# A nanobody against an MPN domain protein

The target is an MPN domain-containing protein from Bacteroidota: MSNWNFEIIEFIEEFKIILLNRAHRVLGIVPISVGGTAGTICDPKVIYVTALKCNAASIVLVHNHPSGNLRPSQADIELTKKLKAAGQFLDLPVLDHIILTRDSYFSFADEGYL

The starting binder is a nanobody (VHH): EVQLVESGGGLVEAGGSLRLSCVASGLTILIKYMAWFRQVPGQEREFVSHIRWSSGSTYYADSVKGRFTISRDNAKNAMYLQMNELKPDDTAVYYCAANVPGRRWLRSRGEADFWGQGTQVTVSS

A model of the two together, with the target as the first chain:
């Protein structure tokens, strides 16, 4: 499960972005917030300033659910919709939003939410 | 990055069976589809089969349907191709491929983002 700390994946919610170039190579994995899924700590300006400075072509959103629940919350859905819209205007598409648990993951794109 | 390593190729008599393996490593959370392609020297890579990594849904080229079975083991980050009733025409280098989100599926070379090094399968008559 990539860059998540398995000691805390079941205790603390973390939100990260994966920055991709046009060849779908990873430019970086950037932590955005710790300790919640609230929209107030997932600031689109921070996400997109970082992506633009790295000359990313696209991004993937990733966060974990400490509870083990793979289903997105309403807040997750609304955040994803907001970030997708911003990415469309900046020509920086959000390719997916992935929710992690210790043993599995949920893909917004695969489940029709994106 | 995602890295793919194939194994299981070899020499087999016509009518025989082989099982190919592909182990994925690195940022495997990015994988949407994995697939097998094959290539005969002087020809382009030909689609064999794909599997959607999250659901396990499969699709096969007509030339292998009923003889080959693709499967996955998410715990091992591994994909398999069970090849039965092998024919001399199945002789090729078999490649593991994967793609990331942003594609509908993985059925053509242009839809692949990552490739393995290939494993040779030779079917003798």
């Amino acid at each position: 499960m990539s860059n998540w700390n398995f000691e805390i994946i079941e205790f603390i919610e973390e939100f990260k972005i994966i920055l991709l170039n046009r060849a779908h190579r990873v430019l970086g994995i950037v932590p955005i917030s710790v300790g919640g899924t609230a929209g107030t700590i997932c600031d689109p300006k921070v996400i997109y300033v970082t992506a633009l400075k790295c000359n990313a072509a696209s991004i993937v959103l990733v966060h974990n659910h400490p509870s083990g629940n793979l289903r997105p919350s309403q807040a997750d859905i609304e955040l994803t919709k907001k970030l997708k819209a911003a990415g469309q205007f900046l020509d920086l598409p959000v390719l997916d939003h992935i929710i992690l648990t210790r043993d599995s993951y949920f893909s917004f794109a695969d489940e029709g939410y994106l | 990055e995602v890295q793919l390593v194939e194994s299981g190729g070899g020499l087999v008599e016509a009518g025989g069976s082989l099982r190919l393996s592909c182990v994925a490593s690195g940022l495997t959370i990015l994988i949407k589809y994995m697939a097998w392609f094959r290539q005969v020297p002087g020809q382009e890579r030909e689609f064999v089969s794909h599997i959607r990594w999250s659901s396990g849904s499969t699709y096969y080229a007509d030339s292998v349907k009923g003889r080959f079975t693709i499967s996955r083991d998410n715990a091992k980050n591994a994909m398999y191709l069970q090849m039965n009733e092998l024919k001399p025409d199945d002789t090729a280098v078999y490649y593991c491929a994967a793609n990331v989100p942003g594609r509908r599926w993985l059925r053509s070379r242009g839809e692949a983002d990552f490739w393995g090094q290939g494993t040779q399968v030779t079917v003798s008559s």

The site spans a hydrophobic patch on the target's strands (I18, V60, V62, L100), its loops around H24 and L95, and its helical residue D110. The binder's CDR1 lies over the strands, CDR2 reaches target D110, and CDR3 meets the loops. Numbering is sequential along each chain rather than by an antibody scheme, and all mutations are in the binder.

Every structure and change in binding here is computed, not measured. Each step is compared with the current lead, initially the starting design.

## The loops and the helix

Problem: Step 1 combines V100→E, P101→W, G102→S and F114→H in CDR3. V100 rests against target H24 and P101 against target L95 and D96, while G102 grazes target L95 and F114 grazes target H24. How does the binder respond?

Solution: Predicted affinity falls sharply, and the binder cannot be placed reliably. Added charge and bulk may disrupt the loop's fit, but no mutation can be singled out.

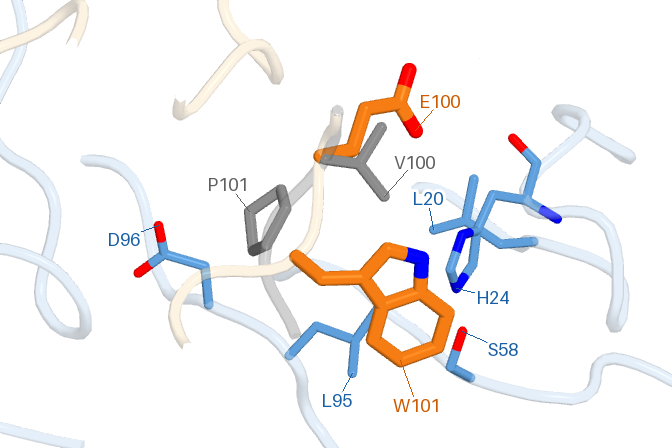
P101→W and V100→E are overlaid on the earlier pose near target H24, L95 and D96, with old side chains gray, new ones orange and target residues blue. In every panel, a dashed line is a polar contact in that particular model; a bond that most other predictions lack is treated as absent in the text.

Problem: Step 2 makes W53→F in CDR2, where the tryptophan just brushes target Y105. What does a smaller ring do?

Solution: Predicted affinity is essentially unchanged, and the current lead stays. F53 makes no consistent contact, suggesting that the original touch contributes little.

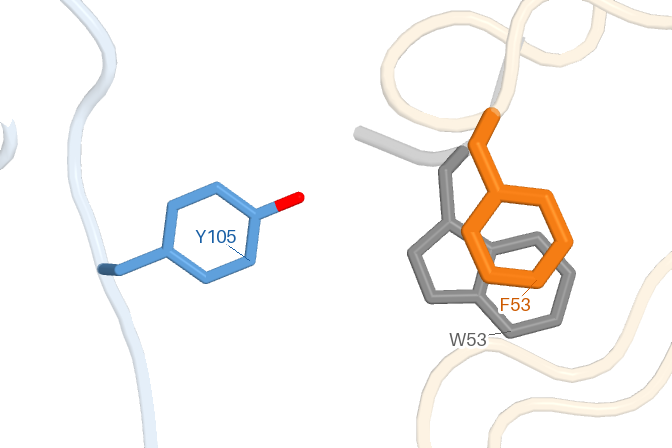
W53→F is shown with target Y105.

Problem: Step 3 makes L30→V, I31→V, S54→Y and D113→Y. L30 lies against target I18 and V60, and I31 grazes target Y105. S54 hydrogen-bonds to target D110, and D113 to target H24, which it also leans on. What follows?

Solution: The predicted loss is large, with no dependable pose. Shorter CDR1 side chains could leave gaps, and the tyrosines could crowd polar contacts.

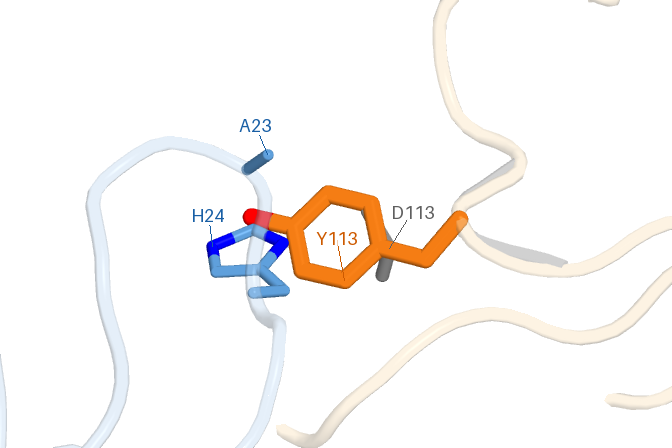
D113→Y is overlaid on the earlier pose beside target A23 and H24.

## The strands and their surroundings

Problem: Step 4 makes I29→M. The binder's isoleucine sits against target V62 and L100. How does an unbranched side chain fare?

Solution: Predicted affinity rises, and this becomes the current lead. M29 keeps target L100 and trades V62 for I98 and Y105, while binder D113 gains a backbone hydrogen bond with target R25. Methionine's length and flexibility probably let it reach more of the hydrophobic patch.

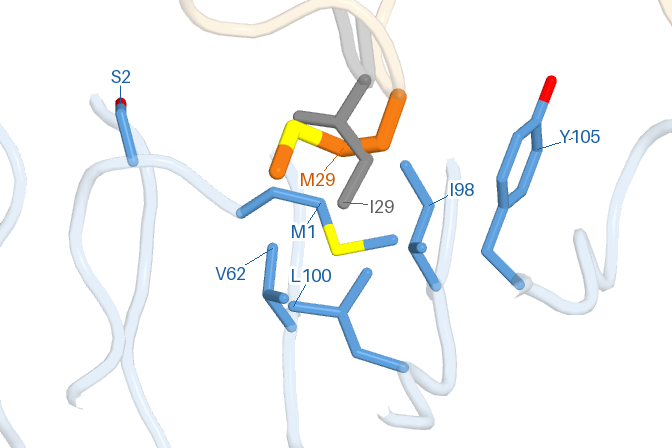
I29→M is shown among target V62, I98, L100 and Y105.

Problem: Step 5 brings G26→S, S54→I, V100→P and G102→M. The glycines lightly touch target S2 and L95, respectively. S54 rests on and hydrogen-bonds to target D110, and V100 meets target H24. Which way does binding move?

Solution: The set is predicted to weaken binding greatly, and the pose becomes uncertain. Replacing glycines and adding proline restricts the backbone, which may distort the loops.

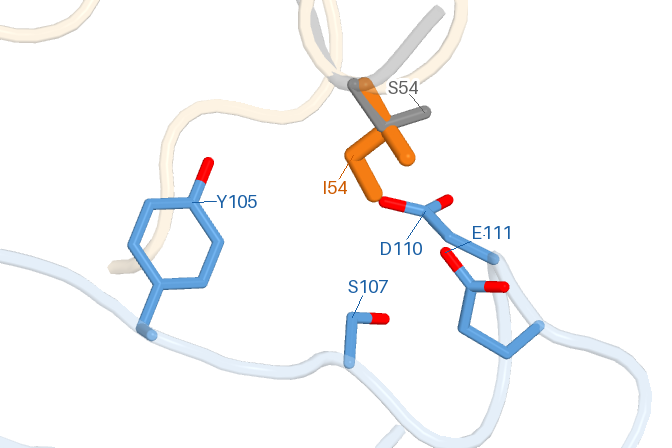
S54→I is overlaid on the earlier pose near target Y105, S107 and D110.

Problem: Step 6 makes L27→V, shortening a CDR1 side chain that contacts target V26 and I29. What is the effect?

Solution: Predicted affinity is lower. V27 keeps only target I29, binder M29 shifts from target I98 to I18, and binder S54 no longer nestles against target D110. New polar contacts, from binder E1 to target R25 and binder G26 to target S2, do not compensate. Leucine's reach may help seat CDR1.

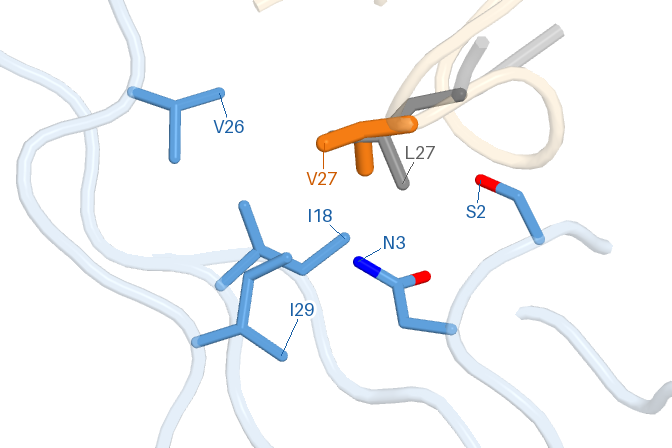
L27→V is shown near target I18, V26 and I29.

Problem: Step 7 combines M29→I, N99→S, R104→S and D113→N. M29 contacts target I98, L100 and Y105, and D113 engages target H24 and R25. N99 and R104 have no regular partner. What happens?

Solution: Predicted affinity drops steeply, and no trustworthy pose emerges. The starting design holds its pose with isoleucine at 29, so the CDR3 mutations probably share responsibility.

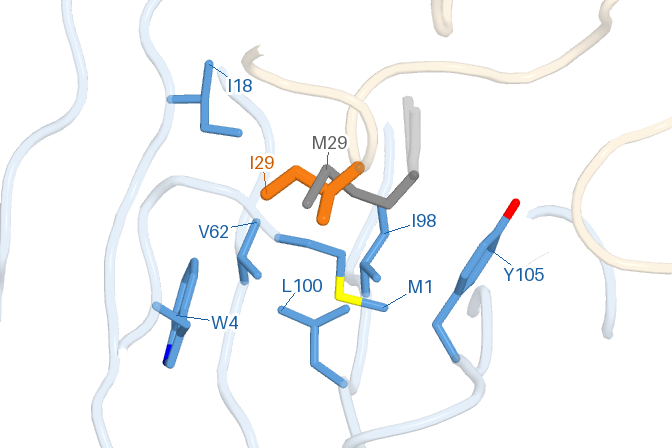
M29→I is shown with target V62, I98, L100 and Y105.

Problem: Step 8 makes Y33→L, S54→A, V100→G and R109→V. S54 has its hydrogen bond and close contact with target D110, and V100 touches target H24. Y33 and R109 make no lasting contact. How does this combination compare?

Solution: It gives a predicted gain, and all four mutations enter the current lead. A54 still touches target D110, without the hydrogen bond, while L33, G100 and V109 have no steady partner. Binder P101 gains target V60 and loses D96, and binder L27 loses target V26. Glycine might let CDR3 settle toward the strands, but the contacts do not clearly explain the gain, and no mutation is isolated.

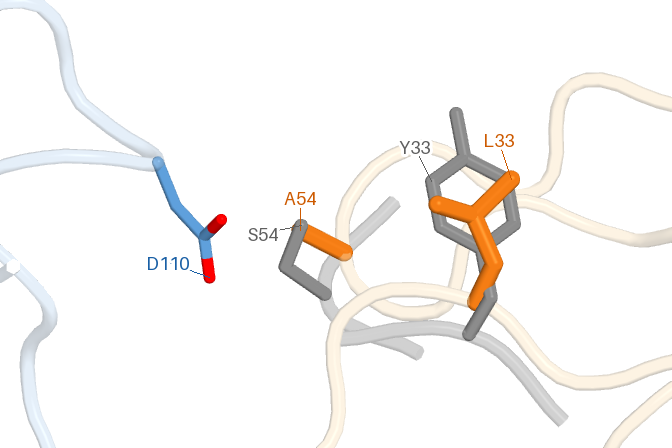
S54→A and Y33→L are shown with target D110.

Problem: Step 9 makes M29→Y, placing an aromatic ring where methionine meets target I98, L100 and Y105. What is the result?

Solution: Predicted affinity is higher, and Y29 joins the current lead. It keeps those partners and adds target M1 and I18. The broad ring likely covers more hydrophobic surface.

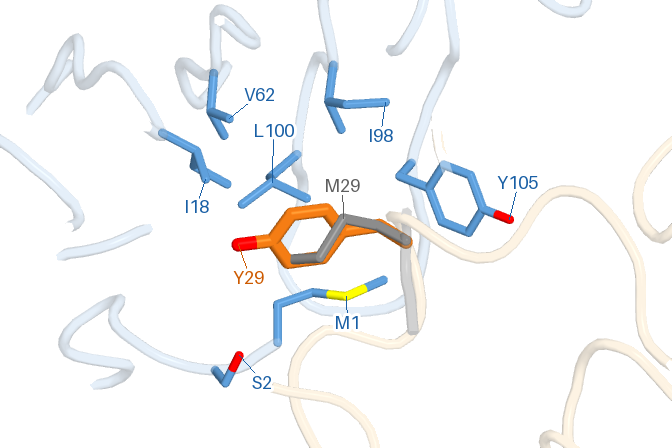
M29→Y is shown among target M1, I18, I98, L100 and Y105.

## CDR1 and the neighbouring CDR3

Problem: Step 10 makes T28→V, Y29→K, L30→I and F114→L. Y29 and L30 cover the strand patch, T28 has no regular contact, and F114 skims target R25. How does binding change?

Solution: A large predicted loss comes with an unreliable pose. Lysine's charge on a hydrophobic surface is a plausible cause, though it is not tested alone.

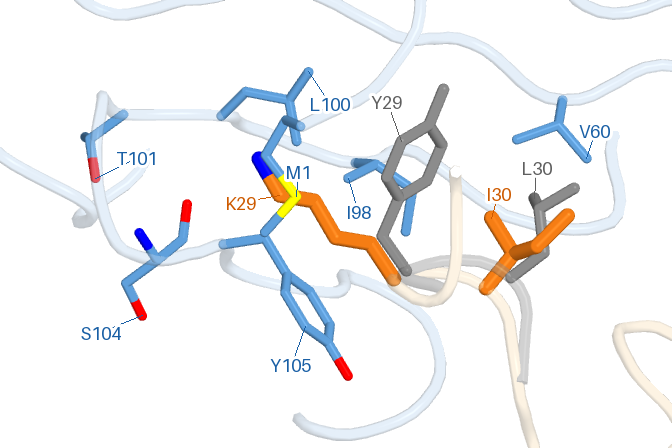
Y29→K and L30→I are overlaid on the earlier pose near target V60, I98, L100 and Y105.

Problem: Step 11 combines L27→Y, T28→I, L30→I and K32→W. L27 touches target I29, L30 touches target I18 and V60, and T28 has no steady partner. K32 now forms salt bridges with target D96 and D110 and a hydrogen bond with target S107. What do these mutations do?

Solution: They are predicted to weaken binding severely, leaving the binder's position in doubt. Tryptophan cannot replace lysine's charge pairing, and the other mutations may also spoil the fit.

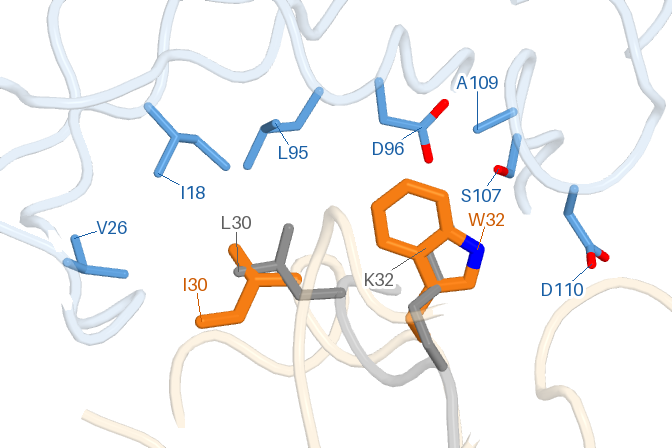
K32→W and L30→I are shown near target I18, D96, S107 and D110.

Problem: Step 12 makes L27→A, Y29→F, L30→V and D113→E. L27 meets target I29, Y29 and L30 lie on the strand patch, and D113 contacts target H24 and R25. What is the outcome?

Solution: Predicted affinity is far lower, without a credible pose. Trimming several CDR1 side chains may leave too little hydrophobic contact. This does not show that the tyrosine hydroxyl is needed.

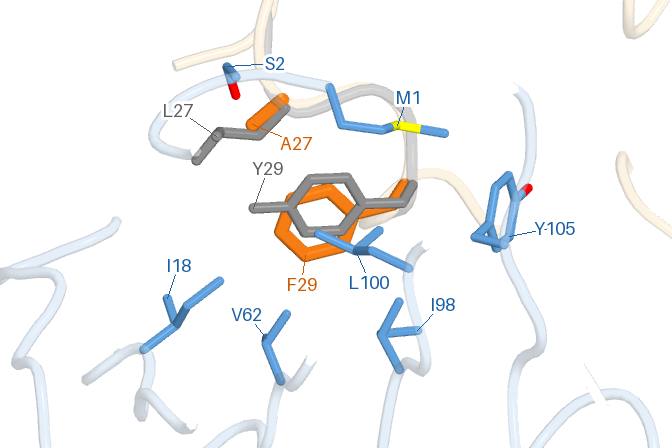
Y29→F and L27→A are overlaid on the earlier pose near target I18, I98, L100 and Y105.

Problem: Step 13 brings G26→S, L30→N, P101→S and G102→Y. G26 has a backbone hydrogen bond with target S2, and L30 contacts target I18 and V60. P101 rests on target V60 and L95 and has a backbone hydrogen bond with target H24, while G102 grazes target H24 and L95. What results?

Solution: Predicted affinity falls a long way, and the pose is unresolved. Both binder side chains touching target V60 become polar, which probably suits that surface poorly.

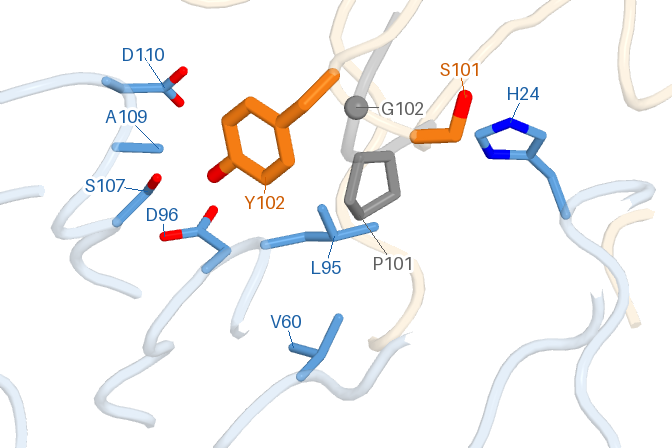
G102→Y and P101→S are overlaid on the earlier pose near target H24, V60 and L95.

## The hydrophobic patch and nearby positions

Problem: Step 14 makes only L30→D, at the contact with target I18 and V60. How does aspartate compare?

Solution: This mutation alone causes a large predicted loss and leaves no reliable pose. Burying a carboxylate against hydrocarbon means shedding water without gaining a partner, a likely reason.

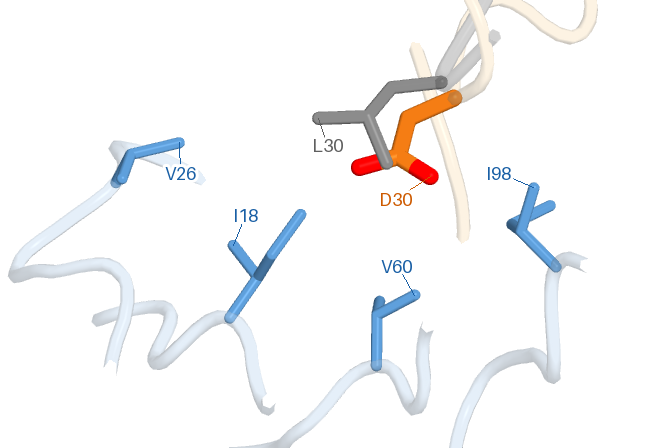
L30→D is overlaid on the earlier pose near target I18, V26, V60 and I98.

Problem: Step 15 makes Y29→R. The tyrosine touches target M1, I18, I98, L100 and Y105. What does a long, charged side chain do here?

Solution: Predicted affinity is much lower. The pose shifts, with R29 against target F6 and R102 and hydrogen-bonded to the backbone of target T101 and R102. Binder L30 leaves target I18 and V60 for L100, binder L27 loses target I29, and binder I31 and K32 meet target Y105. The charge apparently favors a more polar setting at the expense of the original fit.

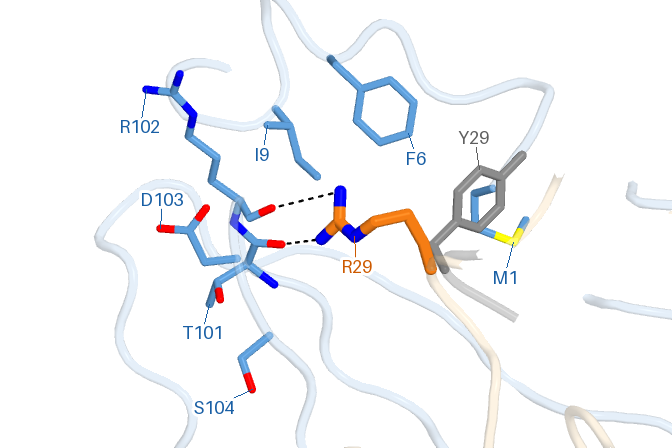
Y29→R is shown near target F6, T101 and R102, with the old binder overlaid on the new pose.

Problem: Step 16 restores starting residues through Y29→I, L33→Y, A54→S and V109→R. Y29 spans the strand patch, A54 touches target D110, and L33 and V109 have no steady contact. Where does this leave binding?

Solution: Predicted affinity falls. Binder I29 reaches only target I98 and L100, and binder L30 loses target I18. S54 still touches target D110, while Y33 and R109 remain without partners. Reduced coverage at 29 would fit steps 4 and 9, though the other reversions may contribute.

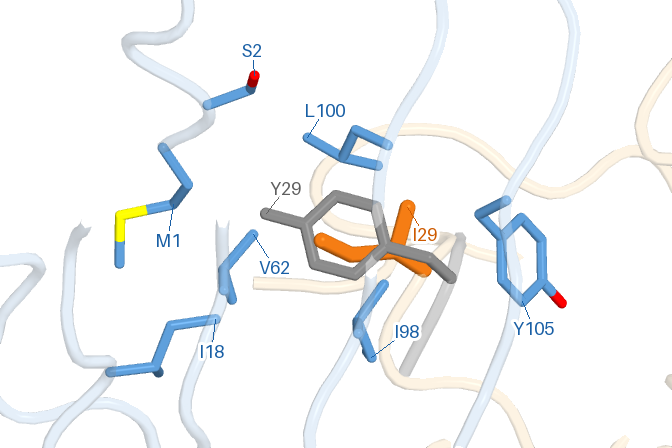
Y29→I is shown among target M1, I18, I98, L100 and Y105.

Problem: Step 17 makes Y29→H, exchanging the ring on the strand patch for a smaller, more polar one. How does it fare?

Solution: The predicted loss is large. H29 keeps target I98, L100 and Y105 but misses M1 and I18, and binder L30 loses target V60. Methionine has the same partners in step 4, so histidine's polarity may matter as well as its size.

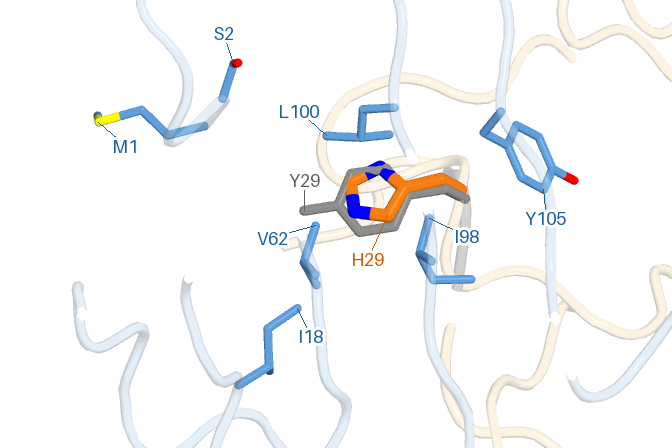
Y29→H is shown among target M1, I18, I98, L100 and Y105.

Problem: Step 18 makes L33→H at a CDR1 position with no regular target contact. What does histidine do here?

Solution: Predicted affinity holds about level, and the current lead keeps L33. H33 also has no steady partner, which probably explains the tolerance.

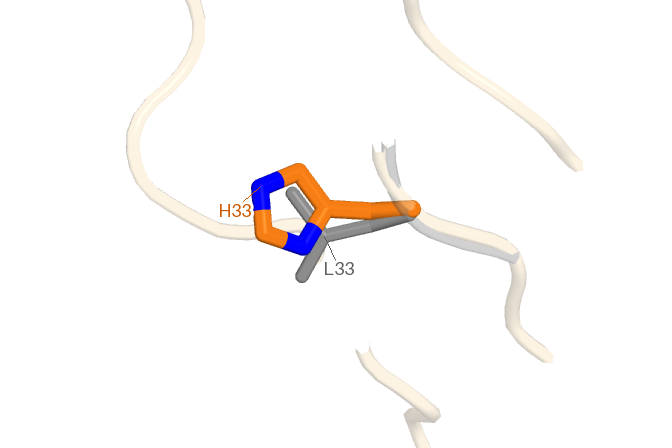
L33→H is shown, with no target residue close enough to draw.

## What the target wants

The best design comes from step 9 and carries I29→Y, Y33→L, S54→A, V100→G and R109→V. Its modelled interface is confident, and its predicted affinity is far higher than at the start.

Its sequence is: EVQLVESGGGLVEAGGSLRLSCVASGLTYLIKLMAWFRQVPGQEREFVSHIRWASGSTYYADSVKGRFTISRDNAKNAMYLQMNELKPDDTAVYYCAANGPGRRWLRSVGEADFWGQGTQVTVSS

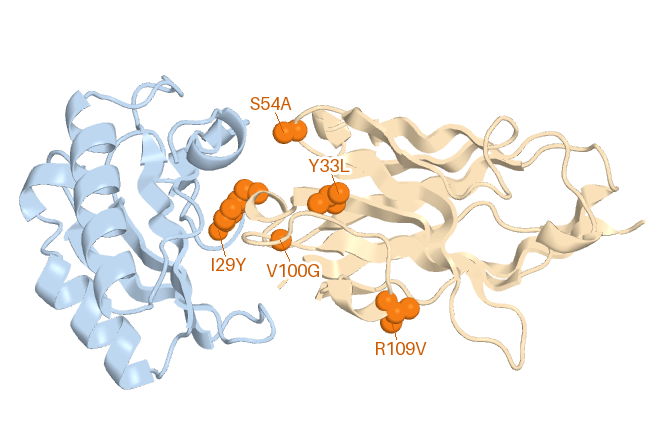
The whole final complex shows the target in pale blue and the binder in pale orange, with side chains that differ from the start as orange spheres.

The predictions favor a hydrophobic CDR1 over the target's strands. Binder position 29 suits a large, mostly nonpolar side chain, with tyrosine ahead of methionine and methionine ahead of isoleucine. Leucine at 30 covers target I18 and V60, and leucine is preferred to valine at 27, beside target I29.

Around this core, the favored design pairs binder K32 with target D96 and D110, sets P101 against target V60 and L95, and holds R103 and D113 at target H24. Binder G26 has a backbone hydrogen bond with target S2, and small A54 fits beside target D110. These roles rest on modelled contacts, since none of these positions is mutated alone.

Binder positions 33 and 53 tolerate the substitutions tried. The predictions argue most clearly against putting charge or a small polar ring on the hydrophobic patch, as with aspartate at 30 and arginine or histidine at 29.